The starting design is a 126-residue nanobody (VHH) with no reliably predicted way of sitting on its target, a DUF2188 domain-containing protein from Pseudomonadota. All structures and binding outcomes here are computed, and none has been measured.

Target sequence: MSKELPKDPENEGWVLGWGVVRNAPWSFIGIYQSEDEAKSAANNAGEGYLVHHGSHKPGTDDFVWTS

Starting design: QVQLVESGGGLVQPGGSLRLSCAASGFTFDDDSMLAMGWFRQAPGQGLEAVAAILLRSGRTYYADSVKGRFTISRDNSKNTLYLQMNSLRAEDTAVYYCAALTPYSRDLFGGYDYWGQGTLVTVSS

A model of the two together, with the target as the first chain:
């Protein structure tokens, strides 16, 4: 990682960033500092992967957002 | 099979407090059936607004900006019950409050939830 993601101030142990995810079935590819990086990763991951700005618990596949 | 039943609504003066409850059946908060529980509200003539959410596995909480510092979402796994403590109530908090449950097929905590209660009316009026 070139740089640490911001800590989620609402949730200790979680970080904020641009997550690349698929809802059905659930898959978390990674979390990125910028939307552009996340879009590139989503494109490479294939159909069904979307980008959301949200919160992630490192070491897990957990990622949530608020729309 | 899944049922959510809200209670605790009523009439209260501005600055007052109420505690809403939501009894859940058909699943338990610790059986991984649901990702999150949430409270939503709808004022007369308005759209549905997310108020608060709690992740069931971790207990982490999220709030709409309009209620931060005044409302607290919590749950009691032993009673399979969700709560919303509402303090410093304002006239604009008047709404029907709905309890809702989110299955793990979505991770949008303020998005469309899968199961809904019937709602309980909260009226804040002097």
């Amino acid at each position: 990682m070139s740089k640490e993601l911001p800590k989620d101030p609402e949730n200790e142990g979680w970080v904020l960033g641009w997550g690349v995810v698929r809802n059905a079935p659930w898959s978390f590819i990674g979390i990125y500092q910028s939307e552009d990086e996340a879009k590139s990763a989503a494109n490479n991951a294939g159909e069904g992967y979307l980008v959301h700005h949200g919160s992630h618990k490192p070491g897990t596949d957990d990622f949530v957002w608020t729309s | 099979q899944v049922q959510l039943v809200e209670s605790g609504g009523g009439l209260v003066q501005p600055g007052g407090s109420l505690r809403l409850s939501c009894a859940a059946s058909g699943f338990t908060f610790d059986d991984d059936s649901m990702l999150a529980m949430g409270w939503f509200r709808q004022a007369p003539g308005q759209g549905l607004e997310a108020v608060a959410a709690i992740l069931l596995r971790s207990g982490r909480t999220y709030y709409a900006d309009s209620v931060k510092g005044r409302f607290t979402i919590s749950r009691d796994n032993s009673k399979n019950t969700l709560y919303l403590q509402m303090n410093s109530l304002r006239a604009e908090d008047t709404a029907v409050y709905y309890c809702a449950a989110l299955t793990p097929y979505s991770r949008d905590l303020f998005g469309g939830y899968d199961y809904w209660g019937q709602g309980t009316l909260v009226t804040v009026s002097s």

Residues are numbered sequentially along each chain, not by an antibody scheme. Every edit is made in the binder, and each variant is built on and compared with the running best, initially the starting design.

What is the binding verdict on D108N, which removes the charge from a CDR3 aspartate whose contacts are unknown? Indifferent: no real change is predicted, and the edit is not kept. The variant has no dependable placement either, so the role of the charge cannot be read from it.

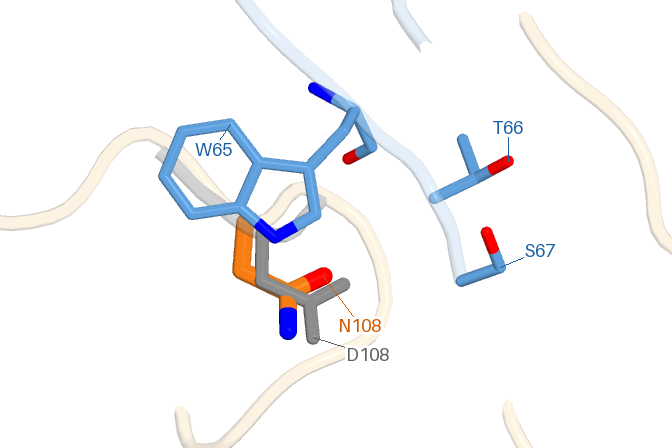
Binder edit D108N, with the old side chain in gray, the new one in orange, and target W65, T66 and S67 in blue. Dashes in these pictures mark polar contacts in a single prediction; the text follows the consensus of the predictions, so the two can differ.

Suppose D108G removes that side chain altogether. What happens to binding? Predicted binding decreases, and the aspartate stays. Glycine may loosen the loop, but neither design sits definitely enough for contacts to explain the result.

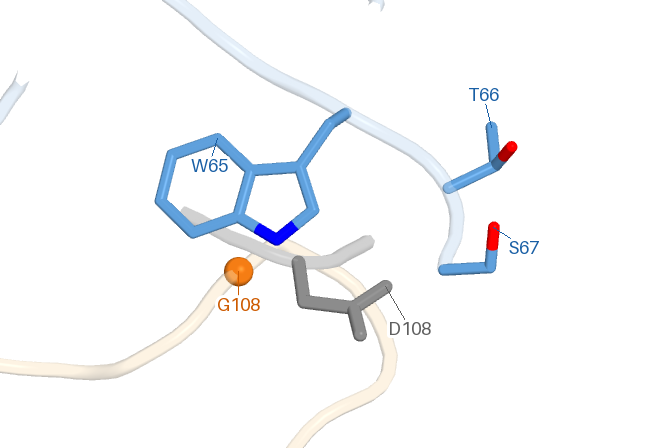
Binder edit D108G, with target W65, T66 and S67.

Does L109V, which shortens the neighboring CDR3 leucine, also without known partners, compromise recognition of the target? Yes, predicted recognition suffers, and leucine is retained. The placement remains uncertain, so it is only a guess that valine has too little reach.

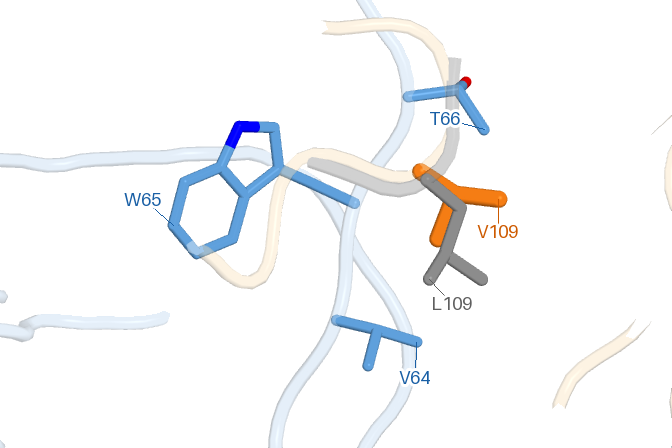
Binder edit L109V, with target V64, W65 and T66.

L55F puts an aromatic ring in place of a CDR2 leucine with no established contacts. Is it true that this would impair recognition? True, recognition is predicted to weaken, and the edit is dropped. The ring may be too bulky, though there is no trustworthy complex to confirm that.

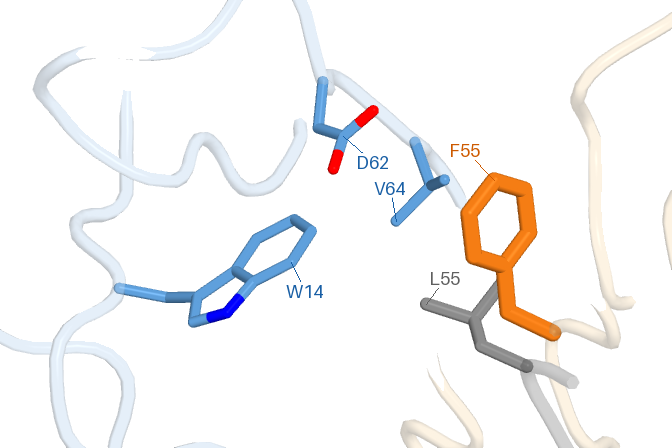
Binder edit L55F, with target W14, D62 and V64.

What is the verdict on L35Y, which puts tyrosine in place of a CDR1 leucine whose partners are likewise undefined? Beneficial in the prediction, and this variant becomes the running best. The binder now takes a definite position, with its Y35 hydrogen bonding to target D62 and resting against target V64. Tyrosine probably suits this spot by offering both a hydroxyl for the acid and a ring for the nonpolar valine.

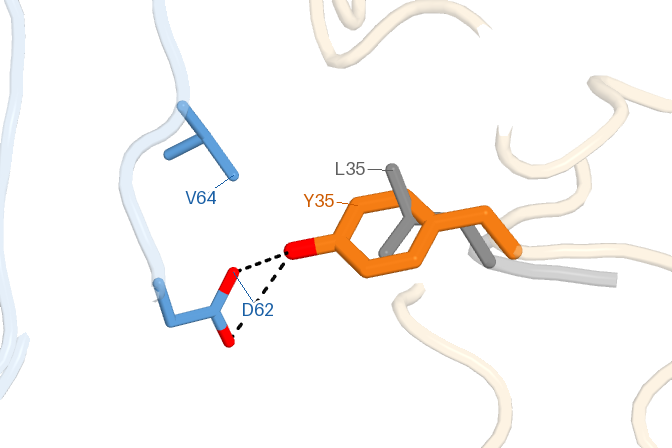
Binder edit L35Y, with target D62 and V64.

In CDR3, binder F110 lies against target T66. Would swapping the running best for the F110Y variant improve binding? No, it is a predicted setback and is set aside. The complex becomes uncertain again, suggesting that the added hydroxyl is poorly accommodated.

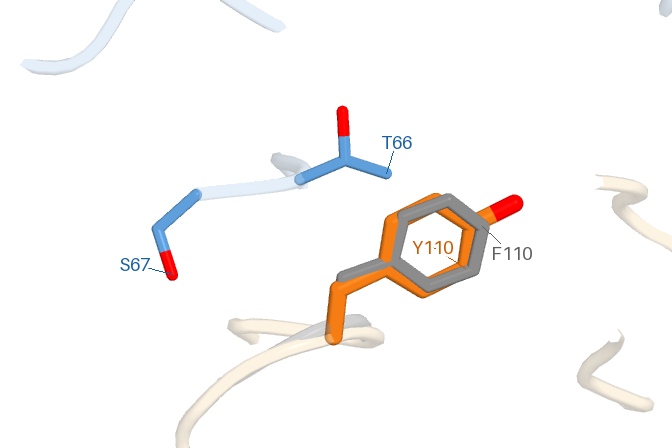
Binder edit F110Y, with target T66 and S67.

What is the binding verdict on F110H, which replaces that same ring beside target T66 with a smaller, polar one? Indifferent: modelled binding is about the same, and phenylalanine stays. Histidine keeps the contact and adds a hydrogen bond to the backbone of target S67. That bond may only repay the cost of taking a polar ring out of water.

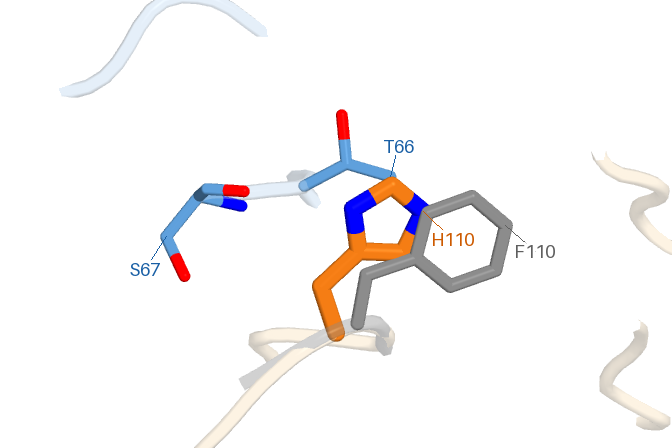
Binder edit F110H, with target T66 and S67.

Binder D108 now leans on target W65 and hydrogen bonds to it, as well as to target S67 and its backbone. What happens to binding with D108T? Predicted binding falls sharply, and the edit is discarded. The binder loses its defined position, probably because a neutral, branched threonine cannot reproduce the carboxylate's hydrogen bonds.

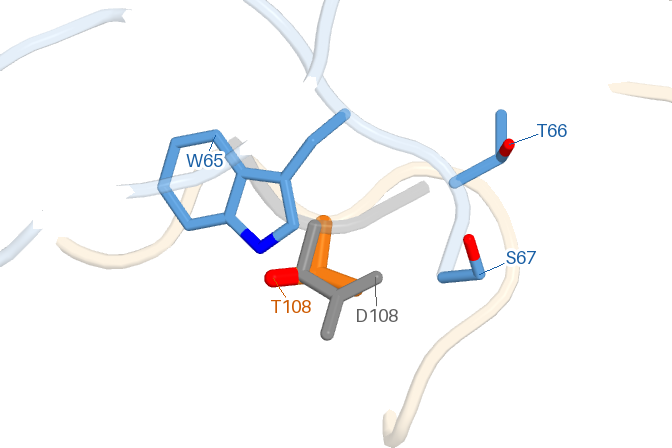
Binder edit D108T, with target W65, T66 and S67.

Binder Y105, in CDR3, only grazes target N23. Does Y105F compromise recognition? No, predicted recognition is essentially unaffected, and the running best stands. Phenylalanine brushes target N23 and A24, so the missing hydroxyl seems to have contributed little.

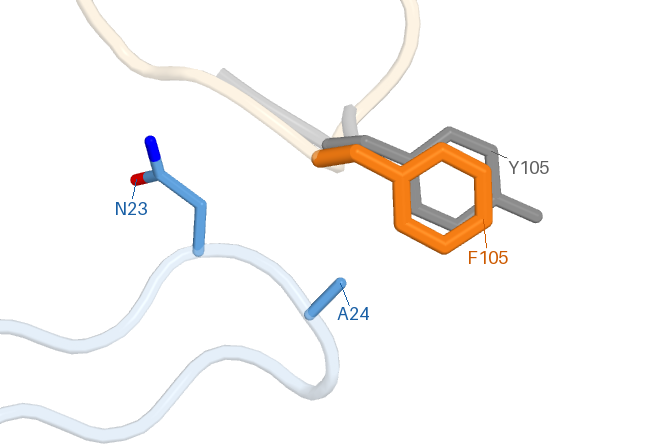
Binder edit Y105F, with target N23 and A24.

G111Q adds a side chain to a CDR3 glycine that scarcely reaches target S67. Is it true that this would impair recognition? Not true; predicted recognition holds steady, though the edit is not adopted. Glutamine makes fuller contact with target S67, but restraining a flexible side chain may cost as much as that contact gains.

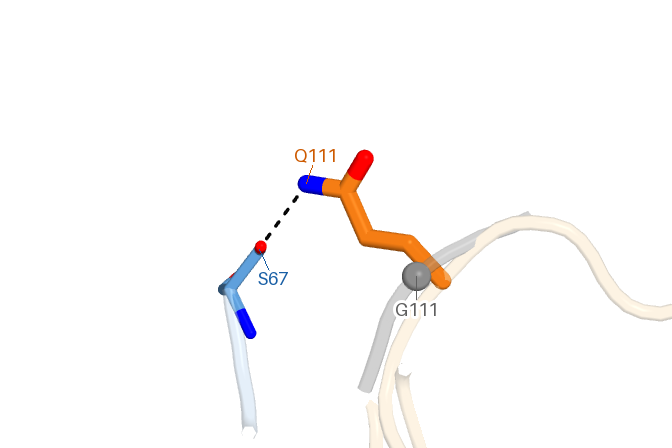
Binder edit G111Q, with target S67.

Binder R107, in CDR3, nestles against target W26, F63, V64 and W65, forms a salt bridge with target D62, and shares a backbone hydrogen bond with target W65. What is the verdict on R107K? Strongly detrimental to predicted binding, so arginine remains. The variant has no settled placement despite keeping the positive charge, which suggests that arginine's reach and flat guanidinium group matter.

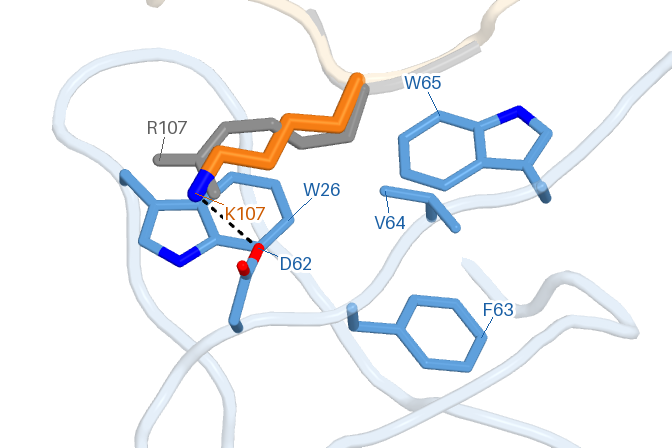
Binder edit R107K, with target W26, D62, F63, V64 and W65.

Binder S106, in CDR3, makes only glancing contact with target N23 and W65. Would moving to the S106N variant improve binding? Yes, an improvement is predicted, and S106N joins L35Y in the running best. Asparagine touches the same residues just as lightly, while binder Y62 loses its contact with target V64. These contacts do not explain the gain; an effect on loop shape is one possibility.

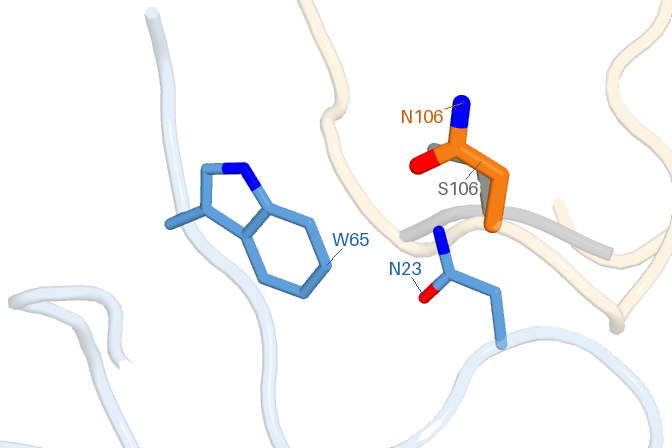
Binder edit S106N, with target N23 and W65.

Binder Y35 hydrogen bonds to target D62 and lies against both it and target V64. What is the binding verdict on Y35H? Unfavorable: much weaker binding is predicted, and tyrosine is kept. No reliable arrangement survives, perhaps because histidine is too short to reach the acid while covering the valine.

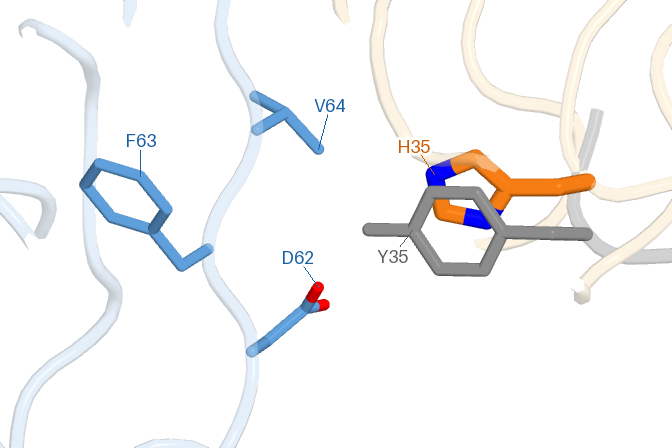
Binder edit Y35H, with target D62, F63 and V64.

Suppose N106T replaces the binder asparagine that skims target N23 and W65. What happens to binding? It decreases in the prediction, so asparagine stays. Threonine skims the same pair, leaving the contacts uninformative again. Asparagine may favor a backbone shape that serine and threonine adopt less readily.

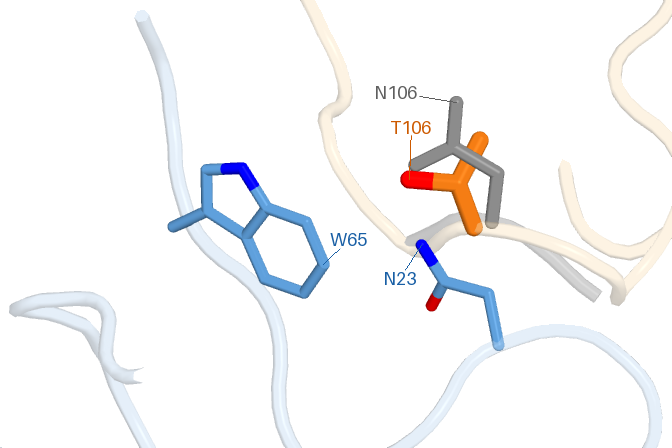
Binder edit N106T, with target N23 and W65.

Binder F110 still rests on target T66. Does F110Y compromise recognition now that S106N is present? Yes, predicted recognition is again compromised, and the edit is left behind. This time the complex stays well defined and tyrosine keeps the contact, so no lost interaction at this position accounts for the decline. The hydroxyl may give up water without finding a partner, whereas histidine found one.

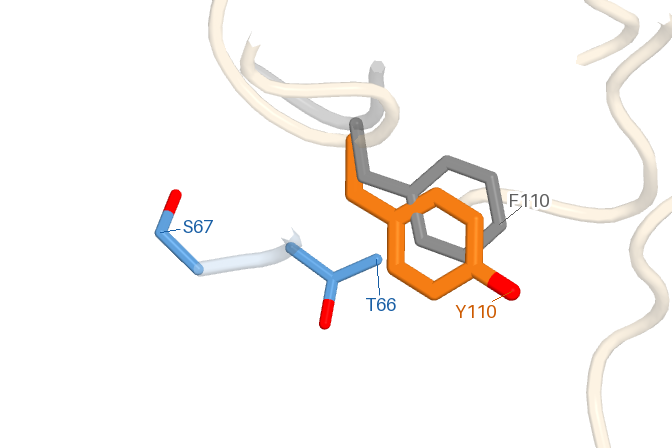
Binder edit F110Y, with target T66 and S67.

Binder R107 currently contacts target W26, V64 and W65, retaining its salt bridge to target D62 and its backbone bond to target W65. Is it true that R107I would impair recognition? True, and severely so in the prediction; the edit is rejected. The binder can no longer be placed with confidence. Isoleucine cannot form the salt bridge and probably lacks the length to cover the tryptophans.

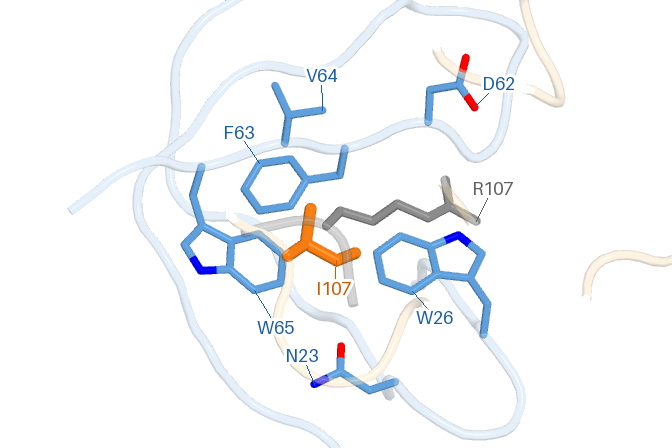
Binder edit R107I, with target N23, W26, D62, F63, V64 and W65.

With those same arginine contacts in place, what is the verdict on R107K in the design carrying S106N? Once more it is highly detrimental to computed binding, and the running best is unchanged. Lysine again leaves the complex unresolved, reinforcing the inference that charge alone is insufficient here.

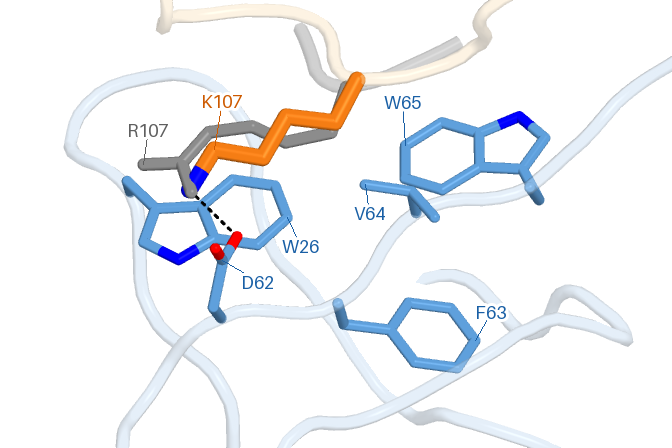
Binder edit R107K, with target W26, D62, F63, V64 and W65.

Y35N puts a small amide in place of the binder ring that spans target D62 and V64. Would switching to this variant improve binding? No, it is a large predicted setback, and tyrosine stays. The binder has no clear position. Together with the leucine and histidine results, this suggests that the site needs both nonpolar surface and a far-reaching hydrogen bond donor.

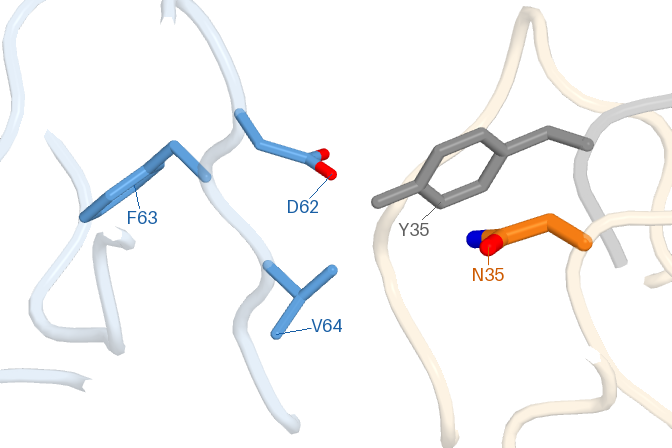
Binder edit Y35N, with target D62, F63 and V64.

Binder Y62, in CDR2, hydrogen bonds to target N11. What is the binding verdict on Y62N? Favorable: much stronger binding is predicted, and the variant becomes the running best. Asparagine itself only brushes target N11 and T66, but contacts shift around it. Binder L55 now presses against target W14 and V64, and binder R60 gains a salt bridge with target D8, while binder R107 gives up contact with target V64. Removing the bulky ring plausibly lets the rest of CDR2 settle closer to the target.

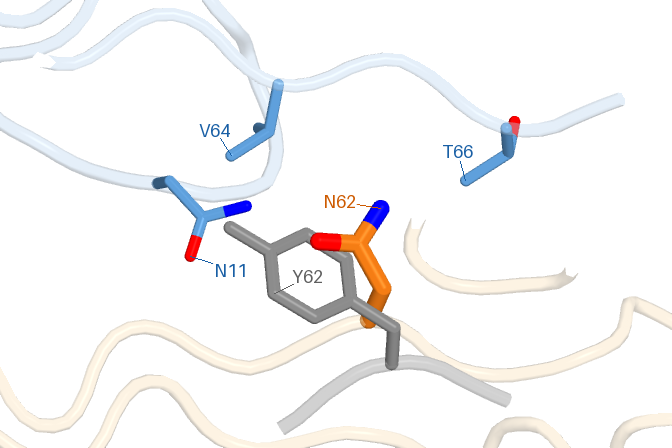
Binder edit Y62N, with target N11, V64 and T66.

The best design overall carries L35Y, Y62N and S106N. Its predicted binding is far better than that of the starting design, and its interface is modelled with confidence.

Final design: QVQLVESGGGLVQPGGSLRLSCAASGFTFDDDSMYAMGWFRQAPGQGLEAVAAILLRSGRTNYADSVKGRFTISRDNSKNTLYLQMNSLRAEDTAVYYCAALTPYNRDLFGGYDYWGQGTLVTVSS

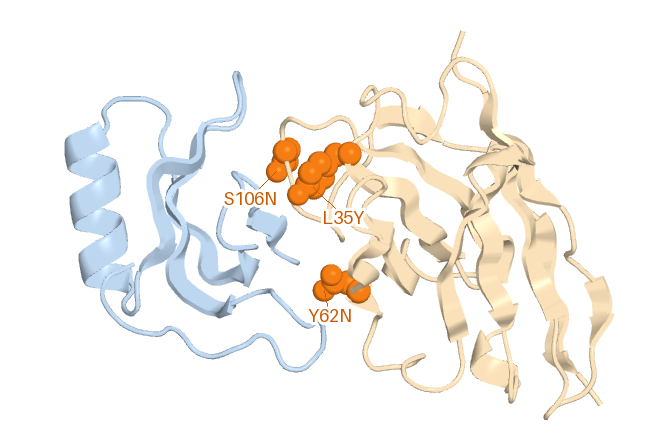
The whole final complex, with the target in pale blue, the binder in pale orange, and side chains that differ from the start as orange spheres.

The predictions favor a binder that grips the target's F63 to W65 strand and the loop residues on either side. Binder R107 and L109 both pair their backbones with target W65. Position 107 calls for arginine, which lies against target W26 and W65 and bridges to target D62, while leucine at 109 covers target V64. Binder position 35 favors tyrosine, which engages target D62 and V64 together. Aspartate at binder position 108 hydrogen bonds to target S67, and phenylalanine or histidine at 110 covers target T66. Asparagine is preferred at binder position 106 for unclear reasons, while 105 and 111 tolerate the edits tried.

The binder's CDR2 supplies a second patch, apparently helped by a small asparagine at 62. Binder L55 and R60 cover target W14 and V64, with R60 also bonding to target D8 and S55. Binder T61 makes a backbone hydrogen bond to target N11, and the binder's framework K68 pairs with target E10.

In the binder, the predictions argue most strongly against lysine or isoleucine at 107, histidine or asparagine at 35, threonine at 108 and tyrosine at 62. They also disfavor leucine at 35, phenylalanine at 55, threonine at 106, glycine at 108, valine at 109 and tyrosine at 110.